Mutating a nanobody against a T9SS sorting domain

Target, a T9SS type A sorting domain-containing protein from Carboxylicivirga, possibly one domain of it: MVTLTGVSTLATNLSNEDLYKSLKVYPNPVINEMTIDITNDMAKQIRVFNSTGRIVKAFVQSNELNSIPMGDLPQGIYFLQIKLESSDTTLTRKIVKR

Starting nanobody: QVQLQESGGGLVQAGGSLRLSCAASRSMSNILATNWYRQPPGMQRELVATINVLDFITYADSVKGRFTISRDRARNTVYLQMNSLKPEDTGVYYCNAVRASKSWNTNYDYWGQGTQVTVSS

Structure prediction before any mutation:
């Protein structure tokens, strides 16, 4: 893996595009539960934050982190952050909650 | 330890413009969002605008089309350009940065001291 330069590993479009293709999150929009599917890797940590940056869900278990309940959250825009098991890389996705 | 300082407030006539600045004392790491709030006289603090870690931007309906939030990473500063100001925009404007804890499960809030904006009719 090519090490990205800079403060954030999300600084380059190439690195982000490659990691983006390895992560699928569905359904989006979501009503009750969203699935996190990562090719050849696992989520080490997962958090969801709302439009003002406040964390509303956080999970820190490396196994079985493939499904996130969303049904208890108000409708709106949320952001999913995932730290990968194989690295300290953080992936971020916009989630529409219906 | 991040400290925030707002500036750029003042007295302006309706229809005028002001630019607010929110300067951080040092580089902002682990900041999930920077928000502008305002507190009108005798009312609760309300959200005005947000820019988050992905440059996703939101505005309150009451300011859409008149206000613009932007960020200058080199200066550790977030701006709020306020055009077409109305008396209803009067209030103390606060900058808020939401930082994630290293345990990923809690937020730390950083607030500036506020800057007064007064729009006369």
């Amino acid at each position: 893996m090519v090490t990205l330069t800079g403060v954030s590993t999300l600084a380059t479009n190439l690195s982000n595009e490659d990691l983006y293709k390895s992560l699928k999150v569905y359904p989006n929009p979501v009503i009750n539960e969203m699935t996190i599917d990562i090719t050849n890797d696992m989520a080490k940590q997962i958090r969801v934050f709302n439009s003002t940056g406040r964390i509303v869900k956080a999970f820190v278990q490396s196994n079985e982190l493939n499904s996130i309940p969303m049904g208890d959250l108000p409708q709106g825009i949320y952001f999913l952050q995932i730290k990968l098991e194989s690295s300290d890389t953080t992936l971020t996705r916009k989630i529409v909650k219906r | 330890q991040v400290q925030l300082q707002e500036s750029g407030g003042g007295l302006v006539q309706a229809g005028g413009s002001l630019r607010l600045s929110c300067a951080a004392s040092r580089s902002m790491s682990n900041i999930l969002a920077t928000n502008w709030y305002r507190q009108p006289p005798g009312m609760q603090r309300e959200l005005v605008a947000t820019i988050n870690v992905l440059d996703f931007i939101t505005y309150a309906d009451s300011v859409k089309g008149r206000f613009t939030i932007s960020r200058d990473r080199a200066r550790n500063t977030v701006y709020l350009q306020m055009n077409s100001l109305k008396p209803e925009d009067t209030g103390v404007y606060y900058c808020n940065a939401v930082r994630a804890s290293k345990s990923w499960n809690t937020n730390y809030d950083y607030w500036g001291q506020g800057t007064q904006v007064t729009v006369s009719s």

The site spans target strands bearing Q45, R47, F49, I77, F79, T92 and K94, and a loop from S51 to I55. Numbering is sequential along each chain, with no antibody scheme. All structures and binding outcomes here are computed, and none has been measured. Each round mutates the template, the best nanobody so far.

Round 1. What does V98W+N107H do in CDR3?

Prediction: A large loss, with no reliable pose. Binder V98 lies against target G53 and R54, while binder N107 hydrogen-bonds to the backbone of target I55. Bulky rings may crowd this loop, though either mutation could be responsible.

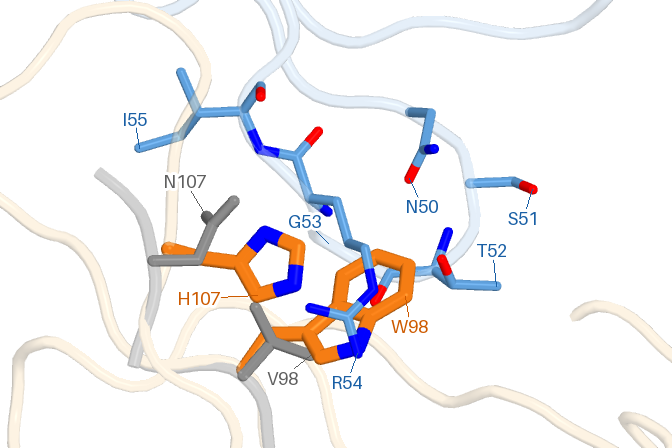
V98W+N107H overlaid on the template's pose near target G53, R54 and I55, with old side chains gray, new ones orange and target residues blue. In every panel, a dashed line is a polar contact in that particular model; a bond that most other predictions lack is treated as absent in the text.

Round 2. How does T50R+N52W+S103A+D109W fare?

Prediction: Binding is greatly impaired, and the complex cannot be placed with confidence. D109W removes a salt bridge to target R54, and T50R puts a long, charged chain against target T52. Binder N52 and S103 only graze the target, but their replacements cannot be cleared of blame.

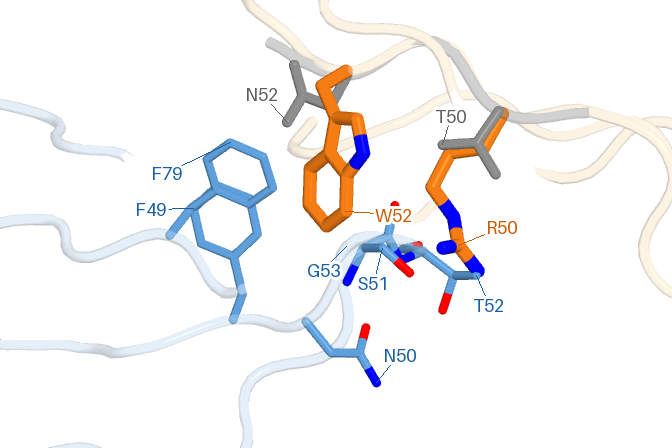
T50R and N52W on the template's pose, near target F49, T52 and F79.

Round 3. What follows from N52F+L54R+F56H+S103G?

Prediction: The loss is large, leaving no trustworthy pose. In the template's CDR2, L54 covers target F79 and T92, and F56 covers target I77, F79 and K94. Charged arginine and polar histidine probably suit this largely hydrophobic patch poorly, although the other mutations may contribute.

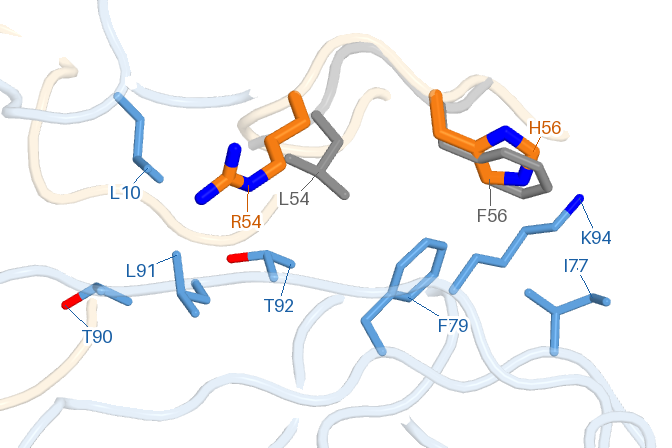
L54R and F56H on the template's pose, near target I77, F79, T92 and K94.

Round 4. What is the effect of F56N+N107V?

Prediction: The pair severely impairs binding, and the pose becomes uncertain. Asparagine offers target I77 and F79 much less surface than phenylalanine, and valine lacks an amide for hydrogen bonding to the target loop. Either could matter.

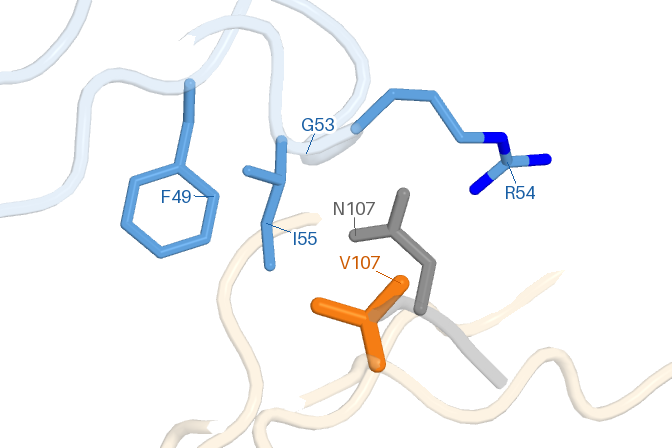
N107V beside target G53, R54 and I55.

Round 5. Where does F56Q+N96D+A100I+W104E lead?

Prediction: To a large loss, without a dependable pose. Binder W104 nestles among target Q45, I46, R47, Q81, I82, K83 and T90, and glutamate cannot reproduce its broad ring surface. That is a plausible cause, but the ring at binder 56 also goes, and the lightly touching N96 and A100 change too.

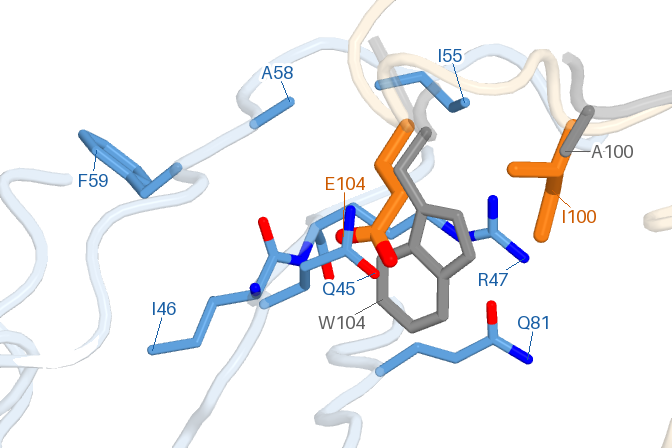
W104E and A100I on the template's pose, near target Q45, R47, I55 and Q81.

Round 6. How about N52D+W104I?

Prediction: Binding suffers greatly, and no convincing pose emerges. Isoleucine is hydrophobic but smaller than tryptophan, hinting that binder 104 needs size and flatness. However, N52D also brings a charge near target F49 and F79.

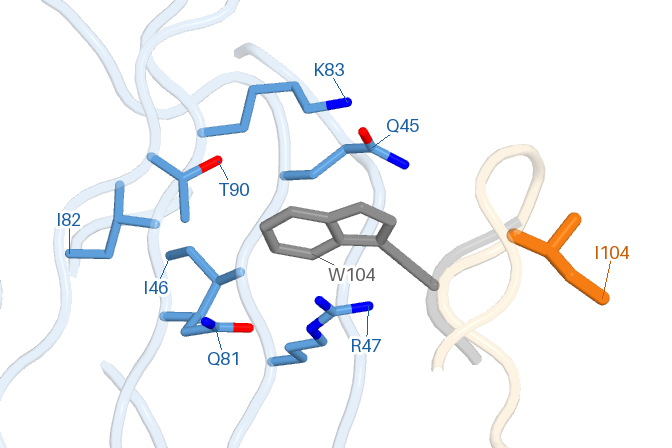
W104I on the template's pose, among target Q45, R47, Q81 and K83.

Round 7. What does K102P+N105T do in CDR3?

Prediction: A gain, and this becomes the template. Binder T105 settles against target A58, which asparagine only brushed. Binder P102 merely skims target Q45, but its neighbor S103 gains a backbone hydrogen bond to that residue. Proline may steady the loop while threonine adds packing, though their shares are unknown.

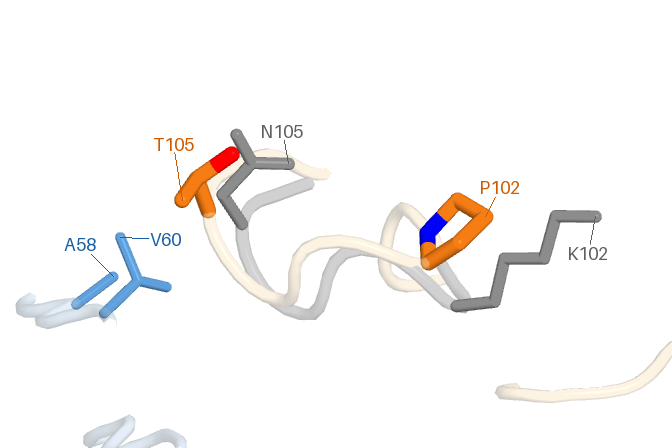
K102P and N105T, with target A58 and V60.

Round 8. What comes of L54M+F56Y in CDR2?

Prediction: Binding improves, and both mutations enter the template. Binder M54 keeps target F79 and T92, and Y56 keeps target I77, F79 and K94. Binder N52 now rests on target F79, while binder L32 loses target R47 and the S103 hydrogen bond disappears. Both replacements preserve hydrophobic surface, but these mixed contact changes do not clearly explain the gain.

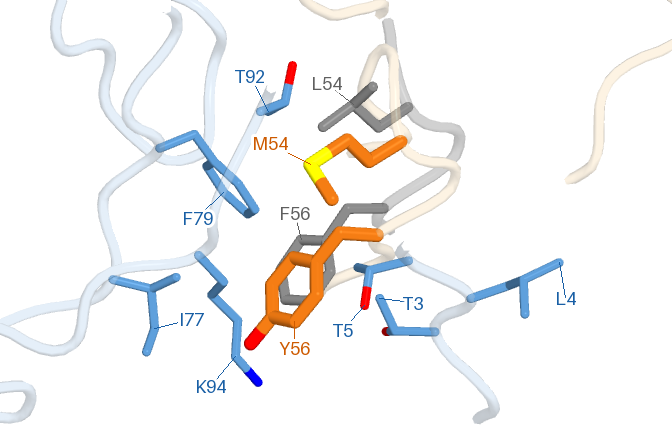
L54M and F56Y against target I77, F79, T92 and K94.

Round 9. What happens with T50S+T105S?

Prediction: Binding is essentially unchanged, so the template stays. Each mutation removes a methyl group. Binder 50 now only grazes target S51 and T52 with either side chain, and S105 loosens its contact with target A58. That packing apparently counts for little.

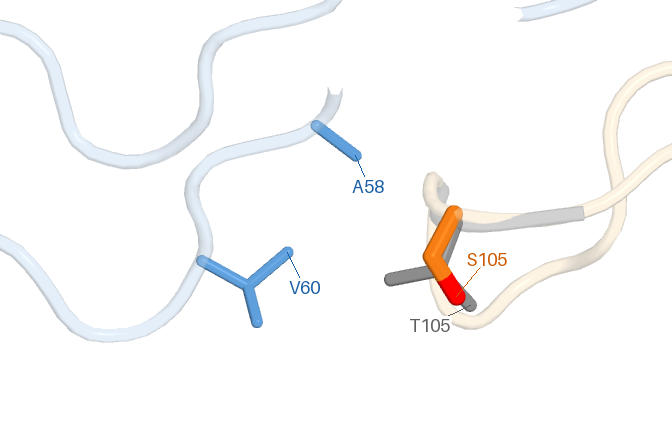
T105S beside target A58 and V60.

Round 10. What is the result of L32Y+V98K?

Prediction: A large loss, with the pose left unresolved. Binder L32, in CDR1, fits against target F49, G53 and I55, where tyrosine may be too big. Lysine at binder 98 would put a positive charge beside target R54. Both tested replacements of V98 are longer than valine, but neither comes alone.

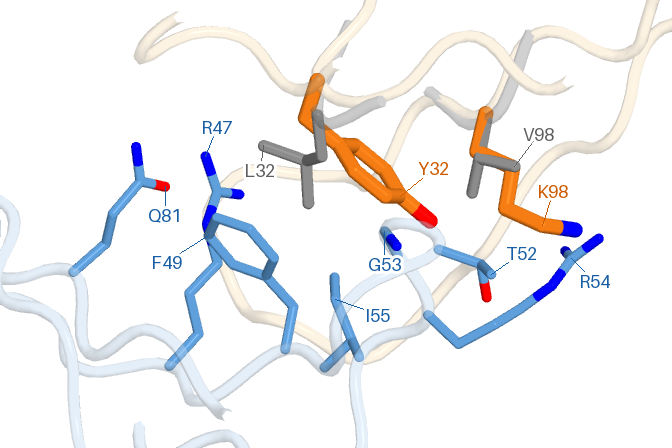
L32Y and V98K on the template's pose, near target F49, G53, R54 and I55.

Round 11. How does S103N+T105A fare?

Prediction: There is no appreciable change, and the template is kept. Binder N103 touches target Q45 lightly, as serine does, and A105 gives up close packing on target A58. Together with round 9, this weakens the case that the packing of T105 drives the predicted gain in round 7.

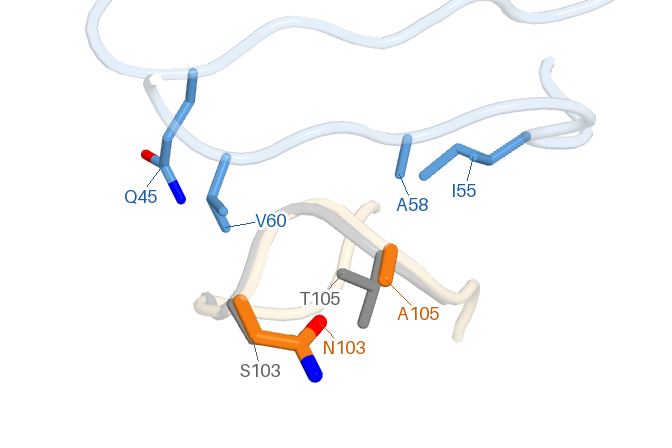
S103N and T105A near target Q45, I55, A58 and V60.

Round 12. What does N30G+A33S+T50Y+S101Q do?

Prediction: It impairs binding greatly and yields no credible pose. Binder A33 rests on target T52, with binder T50 close by, so an added hydroxyl and a large ring may disturb that fit. Binder N30 and S101 only skim target R47. No single cause can be picked out.

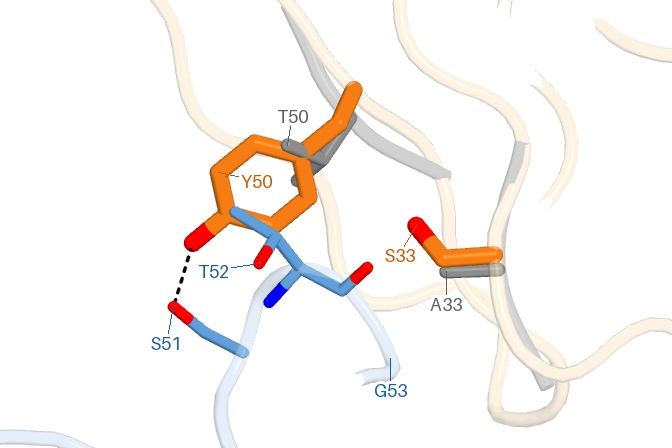
A33S and T50Y beside target S51, T52 and G53.

Round 13. What follows from M28I+N52A+M54L+S101T?

Prediction: A gain, with all four carried into the template. Binder A52 keeps contact with target F79, the restored L54 still covers target F79 and T92, and binder V53 newly packs on both. A smaller residue at binder 52 may let CDR2 sit closer. Binder I28 makes no lasting contact and T101 only brushes target R47, yet the credit belongs to the group.

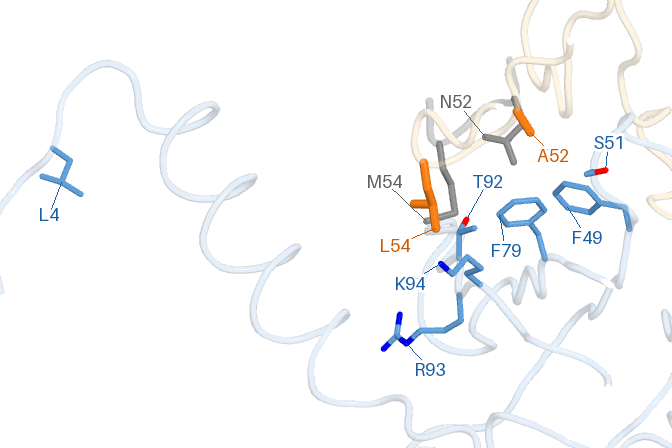
N52A and M54L near target F49, F79 and T92.

Round 14. What is the effect of A52T+T101G?

Prediction: Binding is impaired, so the template stands. Binder T52 reaches target S51 as well as F79, but binder V53 loses target F79 and T92. Binder L54 picks up target R93, and W104 trades a hydrogen bond to target Q45 for a backbone one to target R47. Threonine's branch may displace CDR2, or glycine, which loses touch with the target, may loosen CDR3.

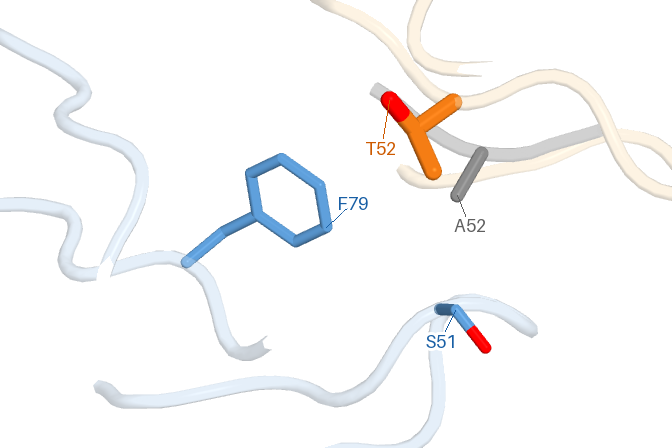
A52T beside target S51 and F79.

Round 15. How does A33R+Y56F fare?

Prediction: The loss is large, and no pose is reliable. Phenylalanine at binder 56 already sits on target I77, F79 and K94 in the starting design. Suspicion therefore falls mainly on arginine, which probably cannot fit where binder A33 meets target T52.

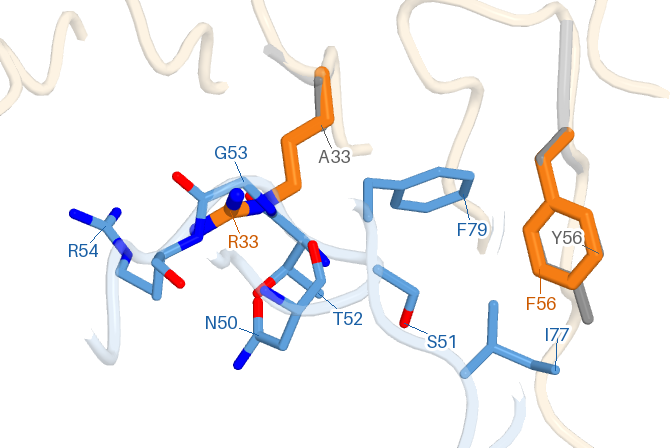
A33R and Y56F on the template's pose, near target T52, I77 and F79.

Round 16. What comes of L32V+Y56Q+A100I+T105G?

Prediction: A large loss, although a pose survives. Binder V32 no longer reaches target I55, and G105 gives up packing on target A58 and V60. Binder Q56 still meets target I77 and F79 and hydrogen-bonds to K94, binder I100 packs on target R47, F49 and I55, and binder L54 gains target R93 and K94. These additions evidently fail to compensate, perhaps for the missing aromatic ring and shortened leucine.

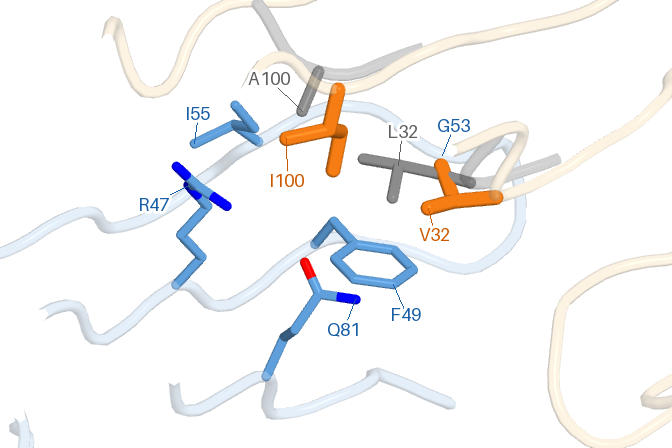
L32V and A100I near target R47, F49, G53 and I55.

The best design is the template from round 13, which differs from the start by M28I+N52A+F56Y+S101T+K102P+N105T. It is predicted to improve binding greatly over the starting nanobody, and its interface is modelled with confidence.

Final nanobody: QVQLQESGGGLVQAGGSLRLSCAASRSISNILATNWYRQPPGMQRELVATIAVLDYITYADSVKGRFTISRDRARNTVYLQMNSLKPEDTGVYYCNAVRATPSWTTNYDYWGQGTQVTVSS

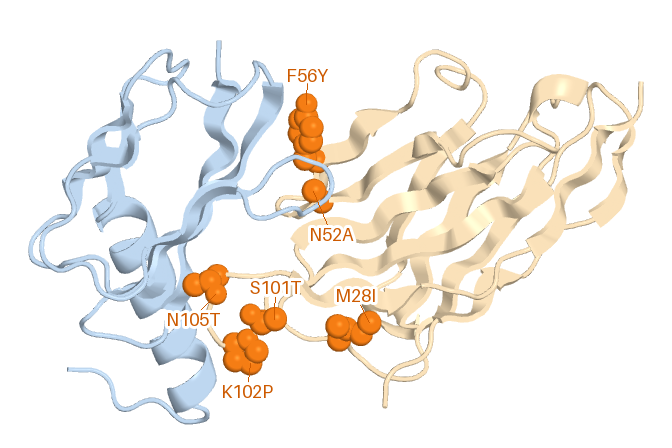
The whole final complex, with the target pale blue, the binder pale orange and side chains that differ from the start as orange spheres.

What does this target want from a binder? Since mutations always come in groups, each preference is an inference. The predictions favor a hydrophobic CDR2 over target F49, I77, F79 and T92, with alanine at binder 52, valine at 53, leucine or methionine at 54 and an aromatic ring, best seen with tyrosine, at 56. They also favor keeping W104 against the strands around target R47 and Q81.

Around the target's S51 to I55 loop, they favor the compact nonpolar binder residues L32, A33 and V98, with framework L47 against target T52. Binder N35 and N107 supply hydrogen bonds to the loop's backbone, and binder D109 pairs with target R54. Proline at binder 102 accompanies a predicted gain, while 103 tolerates serine or asparagine and 105 tolerates threonine, serine or alanine.

The predictions argue against bulky or positively charged replacements beside the target loop, against charge or the loss of the aromatic ring over target F79, and against giving up W104.